# Remodelling a minibinder interface on the anthranilate 1,2-dioxygenase small subunit

The starting design is a three-helix, 70-residue minibinder that lays its second and third helices against the small subunit of a Burkholderiaceae anthranilate 1,2-dioxygenase. All structures are predictions, and the binding outcomes are computed from them rather than measured.

Target: MNVMSRPEAQHVRGKPAVPVETRLAIIDLYNAYAEALDERRYQDWAACFTEKAVYRLTTKENHDRNLPIAIIYCDGKGMIEDRAFTTVETTIAQPRTLRHFITGISVREKTESAYEVRANFLIVQTMLDRMTEIVMSGYYVDRVVESAEQGFLFEQKIAVSDTLLYPTSVVAPV

Starting design: MLEEAFEELEEILEQARRGGNREAYLEFQDEVNNIHLRAVADEDDPDKLEIISEEWLFFHKELYEVYRSR

The binder's Leu37, Val40, Leu49 and Trp56 cover a hydrophobic target loop, Leu67 to Ala70, while its Gln29 and Asn33 hydrogen-bond to the target backbone. Further along, binder Tyr25, Leu26, Asp30 and Tyr67 meet a target helix bearing Met79, Asp82 and Arg83. Each mutant is made from, and compared with, the best design so far, called the reference. All replacements are in the binder.

## Mutant 1

With Glu23Lys and Tyr25Trp, predicted affinity rises, and this mutant becomes the reference. Tyr25 rests on target Met79, whereas the larger tryptophan spans target Asp82, Arg83 and Thr86. Lys23 has no stable partner, so the broader ring is the likelier cause, although binder Asp30 loses its salt bridge to target Arg83.

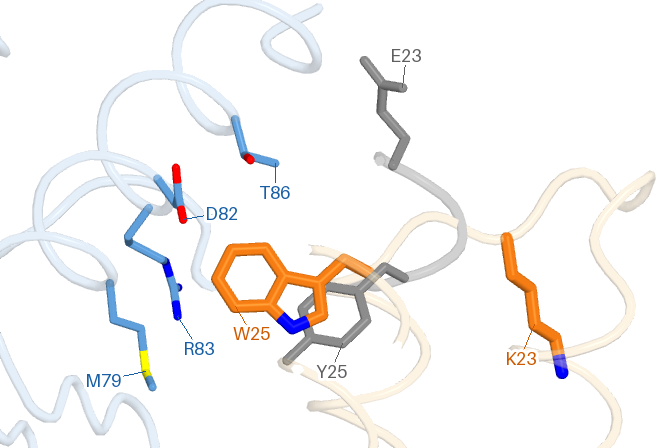
Tyr25Trp and Glu23Lys, with old side chains in gray overlaid on the new pose, new ones in orange, and target Met79, Asp82, Arg83 and Thr86 in blue. These views use one predicted model apiece and draw its polar contacts as dashes; the text counts only contacts that most of the models share.

## Mutant 2

Trp25Glu, Asn33Lys, Asp44Thr and Arg68Phe send computed binding down. Glu25 trades broad packing for a salt bridge with target Arg83, and Lys33 gives up the asparagine's hydrogen bonds to the backbone of target Ala70 and Ile71. These losses may outweigh the new packing of Phe68 on target Asp82 and Thr86.

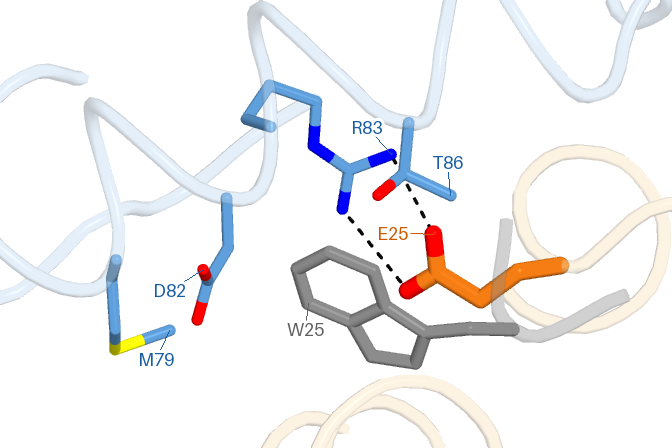
Trp25Glu beside target Met79, Asp82, Arg83 and Thr86.

## Mutant 3

Leu26Phe and His36Ala raise predicted affinity, and both are carried forward. Phe26 keeps the leucine's contacts with target Arg83 and Thr86 and also reaches target Val170, plausibly burying more nonpolar surface. The small Ala36 still touches target Ile69, and the binder's Asp30 salt bridge returns. Either replacement could be responsible.

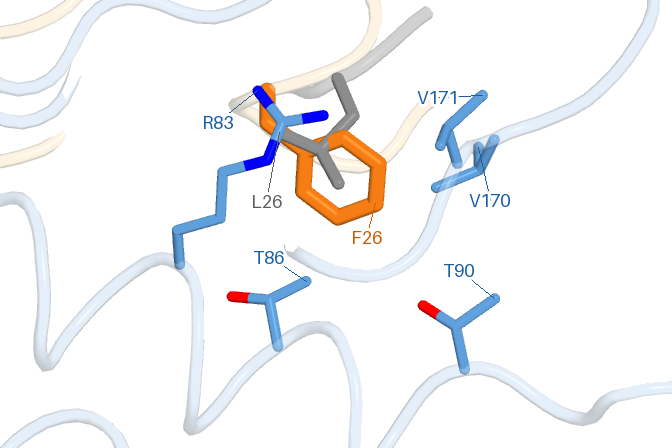
Leu26Phe among target Arg83, Thr86 and Val170.

## Mutant 4

When Phe26Trp, Glu43Tyr, Leu49Val and Leu57Ala are combined, computed binding goes down sharply. Trp26 exchanges target Val170 for Thr90 and Val171, position 43 loses its backbone hydrogen bond to target Arg65, and Ala57 falls short of target Tyr73. The cost may be spread across these sites.

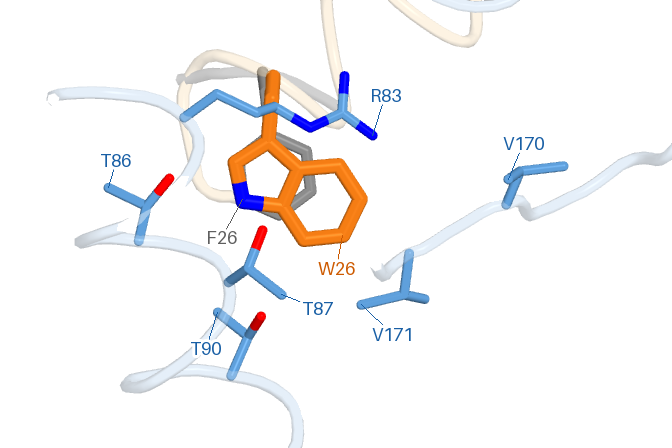
Phe26Trp with target Thr86, Thr90, Val170 and Val171.

## Mutant 5

For Gly20Lys with Tyr67Trp, predicted affinity falls. Position 20 makes no lasting contact in either form. Trp67 stays on target Asp82 and extends to target Thr86, which binder Trp25 releases, suggesting that the two bulky rings compete for one surface.

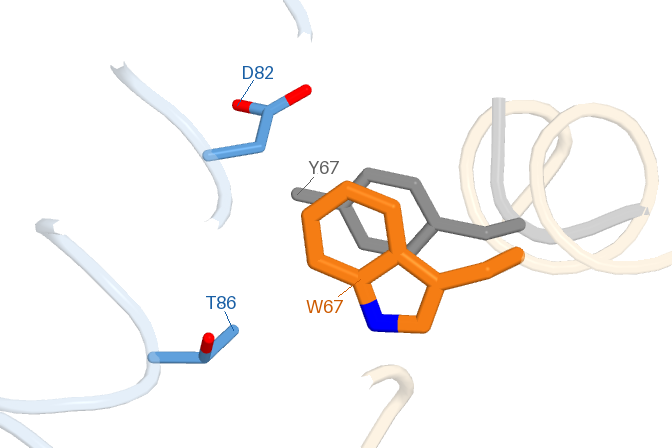
Tyr67Trp next to target Asp82 and Thr86.

## Mutant 6

Phe26Tyr and Ser53Tyr bring computed binding down. Tyr26 hydrogen-bonds to target Thr90 but leaves target Val170, so a polar ring tip may suit this site less. Tyr53 remains on target Pro68, though its bulk could explain why binder Val40 parts from target Ile69.

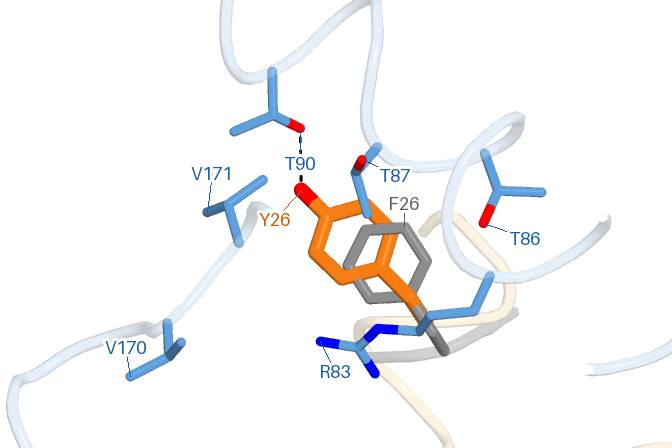
Phe26Tyr near target Arg83, Thr86, Thr90 and Val170.

## Mutant 7

With Asn34Trp, Ser53Met, His60Met and Arg68His, predicted affinity falls steeply. The binder cannot be placed reliably, so its new contacts are unknown. In the reference, His60 hydrogen-bonds to the backbone of target Tyr73 and Arg68 pairs with target Asp82, roles their replacements would probably fill poorly.

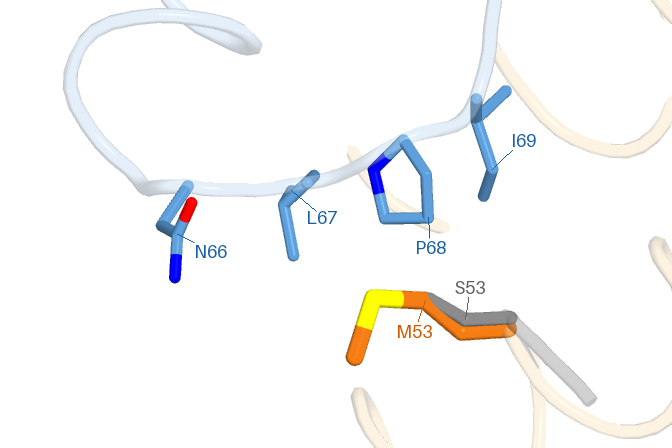
Ser53Met and the target loop from Asn66 to Ile69.

## Mutant 8

Ala36Leu and Arg68Phe drive computed binding far down. Despite its size, Leu36 only grazes target Ile69, hinting that it fits less well than alanine. Phe68 lies against target Asp82 but cannot reproduce the arginine's salt bridge, and binder Asp30 also loses its charge partner.

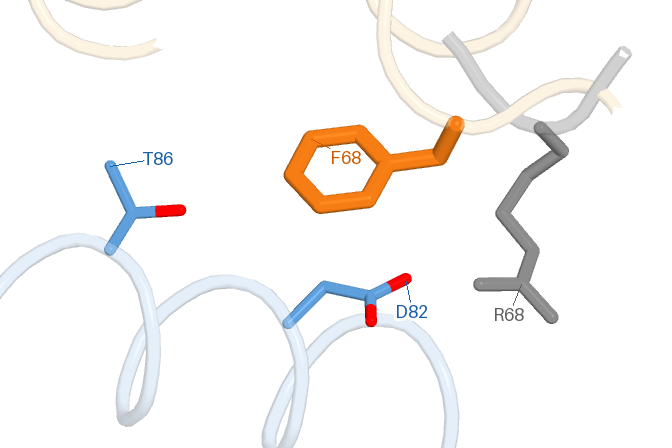
Arg68Phe beside target Asp82 and Thr86.

## Mutant 9

Leu49Glu and Arg68Val produce a large fall in predicted affinity. Glu49 keeps the contact with target Leu67 and adds a salt bridge to target Arg65, while Val68 loses the one to target Asp82. That loss, reduced contact by binder Trp25, or a carboxylate beside the hydrophobic loop could each contribute.

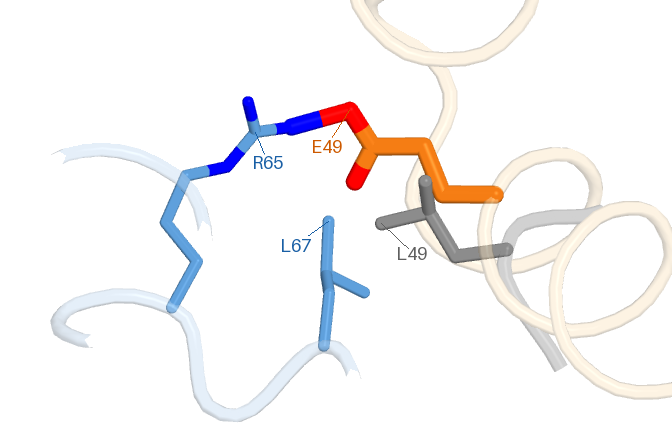
Leu49Glu with target Arg65 and Leu67.

## Mutant 10

After Asn34Ala and His60Gln, computed binding goes down. Asn34 only brushes target Tyr166, so position 60 is the likelier cause. The glutamine still lies against target Tyr73, but lacks the histidine's hydrogen bond to that residue's backbone and its contact with target Met79.

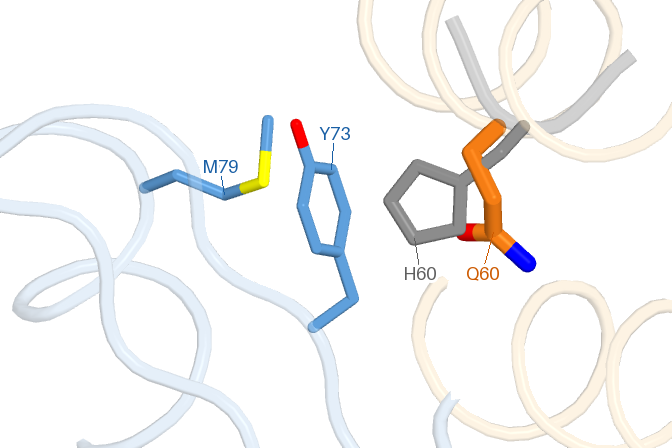
His60Gln near target Tyr73 and Met79.

## Mutant 11

Glu27Arg, Asn34Ala, His60Gln and Tyr64Lys together raise predicted affinity, giving a new reference. Since the middle two are unfavorable as a pair, the gain appears to require Arg27, Lys64 or both. Arg27 has no persistent contact, whereas Lys64 exchanges the tyrosine's hydrogen bonds to the target helix for a salt bridge with target Asp75. Binder Arg22 and Lys23 also pair with target Asp82 and Glu89, respectively, suggesting better charge complementarity overall.

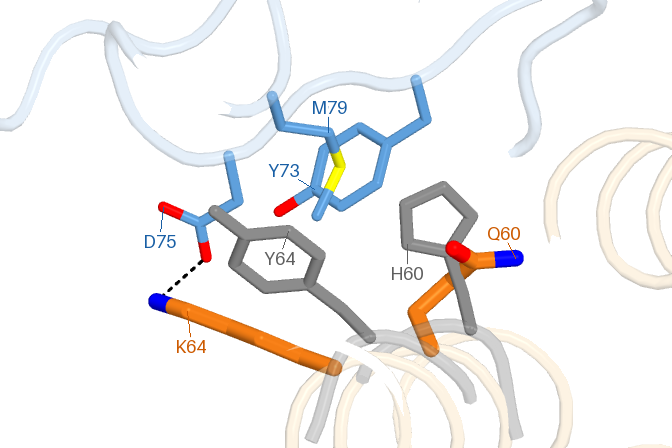
Tyr64Lys and His60Gln, with the old binder overlaid on the new pose, beside target Tyr73, Asp75 and Met79.

## Mutant 12

With Arg22Phe, Asp30Arg, Leu49Glu and Trp56Phe, computed binding goes down greatly. No dependable pose emerges, leaving only the old contacts as a guide. The replacements remove the partners of target Asp82 and Arg83, risk repelling the latter, and shrink the ring covering target Pro68, Ile69, Ala70 and Tyr73.

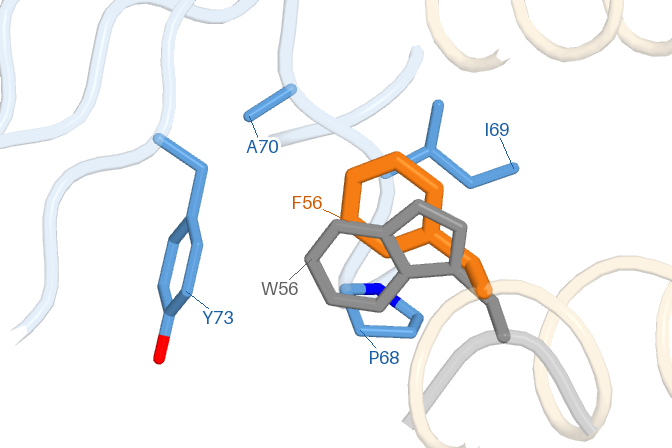
Trp56Phe with target Pro68, Ile69, Ala70 and Tyr73.

## Mutant 13

Leu37Asn and Glu43Ser leave predicted affinity about level, so the reference stands. Asn37 swaps packing on target Ile69 and Ile71 for hydrogen bonds to target Asn62 and the Ala70 backbone, while binder Asn33 loses its bond to the latter. The exchange appears even. Ser43 retains the bond to target Arg65, which uses the binder's backbone.

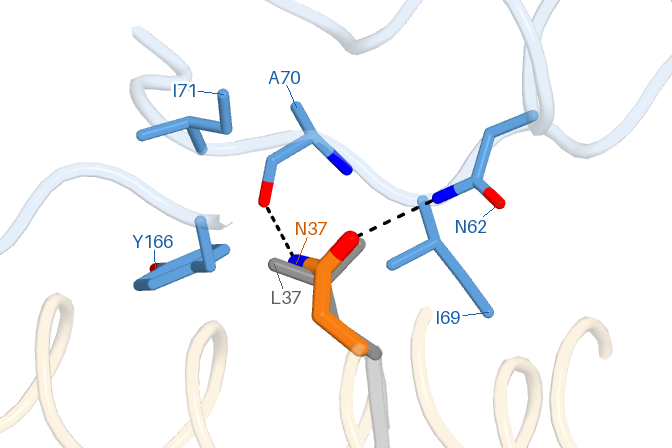
Leu37Asn among target Asn62, Ile69, Ala70 and Ile71.

## Mutant 14

Lys23Glu, Asn33Glu, Ser53Thr and Tyr67Asn make predicted affinity fall markedly. The pose is too uncertain to interpret. Plausibly, Glu23 repels target Glu89, Glu33 lacks the amide that can donate a hydrogen bond to the target backbone, and Asn67 is too short for target Met79 and Asp82.

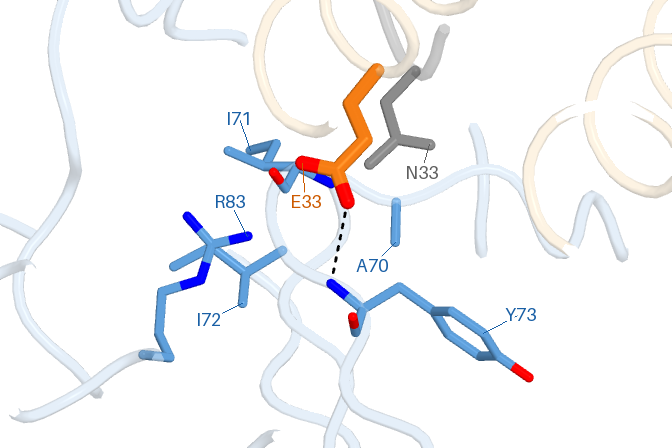
Asn33Glu with target Ala70 to Tyr73 and Arg83.

## Mutant 15

Ala36Met and Gln60Asn take computed binding down. The new residues keep their respective target partners, Ile69 and Tyr73. Elsewhere, binder Trp56 leaves target Ala70 and binder Arg68 pairs with target Asp75, changes that do not clearly explain the decline.

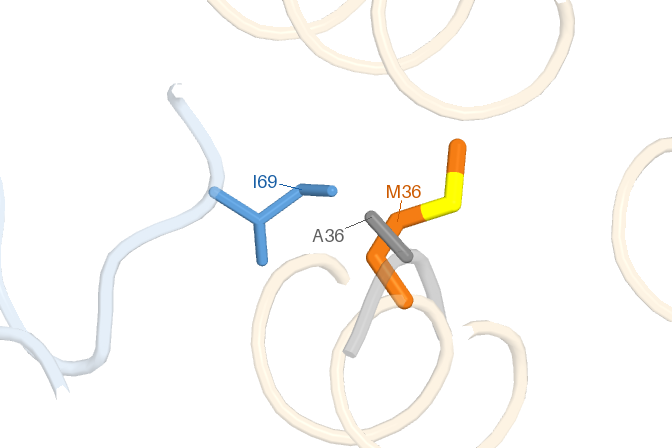
Ala36Met against target Ile69.

## Mutant 16

With Gln15Leu and Ile35Val, computed binding is essentially unchanged, and neither is kept. Neither position engages the target steadily before or after, which is consistent with this indifference.

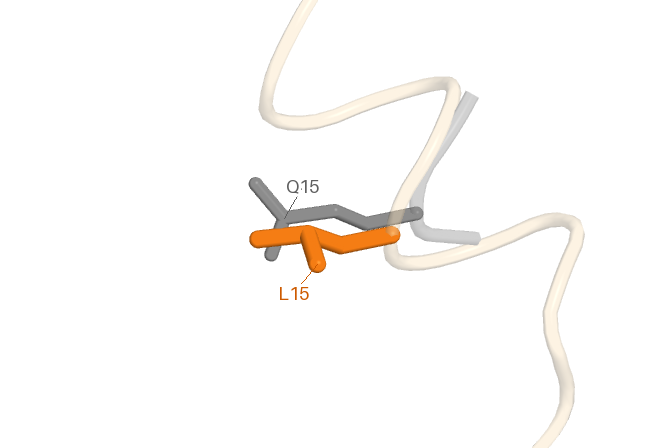
Gln15Leu, with no target residue near enough to show.

## Mutant 17

Leu37Asn with Ala41Phe holds predicted affinity roughly steady, and the reference is retained. Asn37 again substitutes hydrogen bonds to target Asn62 and Ala70 for hydrophobic packing. Phe41 merely skims target Glu61 and Leu164, apparently burying too little of its ring to matter.

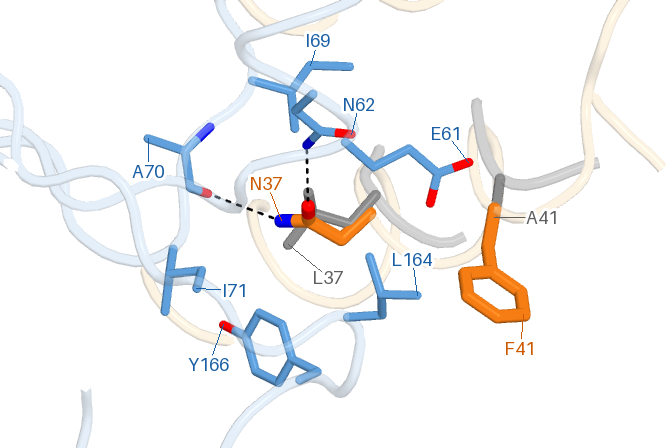
Leu37Asn and Ala41Phe near target Glu61, Asn62, Ala70 and Leu164.

## Mutant 18

Glu3Gln and Val40Ala make little difference to computed binding and are not adopted. Position 3 lies outside the interface. Ala40 loses packing on target Leu67 and Ile69 but keeps its backbone hydrogen bond to target Arg65, suggesting that the valine's extra bulk is dispensable.

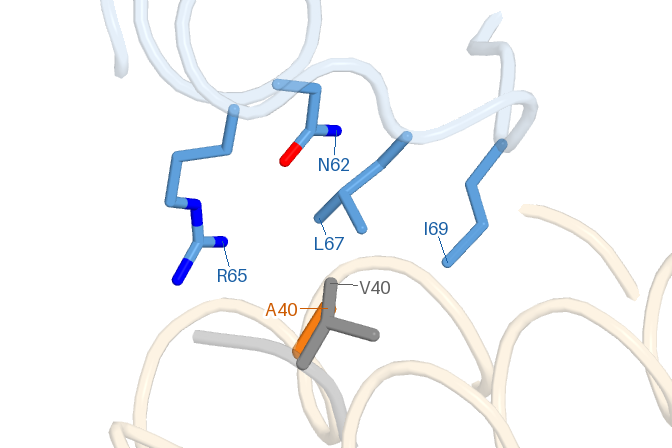
Val40Ala beside target Arg65, Leu67 and Ile69.

## The final design and the target's preferences

Mutant 11 is the best design overall, with predicted affinity far above that of the start. It carries Glu23Lys, Tyr25Trp, Leu26Phe, Glu27Arg, Asn34Ala, His36Ala, His60Gln and Tyr64Lys.

Final design: MLEEAFEELEEILEQARRGGNRKAWFRFQDEVNAIALRAVADEDDPDKLEIISEEWLFFQKELKEVYRSR

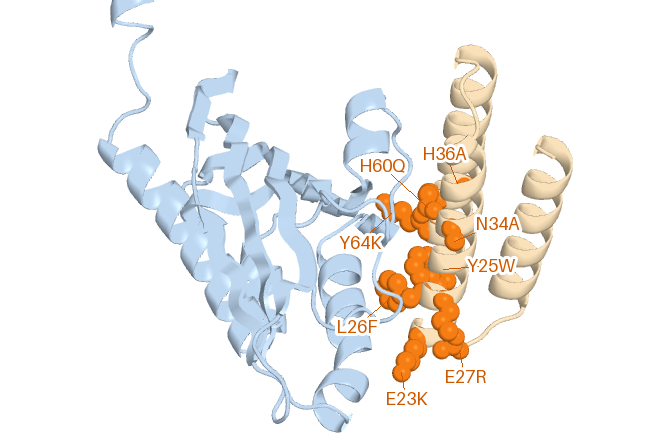
The final complex, with the target in pale blue, the binder in pale orange and side chains that differ from the start as orange spheres.

Against the target helix, the predictions favor aromatic binder residues: Trp25, Phe26 and Tyr67. Around them they favor complementary charges, with binder Arg22, Lys23, Asp30 and Lys64 facing target Asp82, Glu89, Arg83 and Asp75, respectively. The binder's Gln29 and Asn33 amides bond to the target backbone, while its Trp56, Leu49 and a small Ala36 cover the hydrophobic loop. Binder positions 37, 40 and 43 are more permissive, accepting asparagine, alanine and serine, respectively.

Computed binding is lower in mutants that introduce a larger or more polar ring at 26, bulk at 36 or 53, or charge at 33 or 49, and in those that reverse a paired charge. Because these replacements all arrive alongside others, each individual preference remains an inference.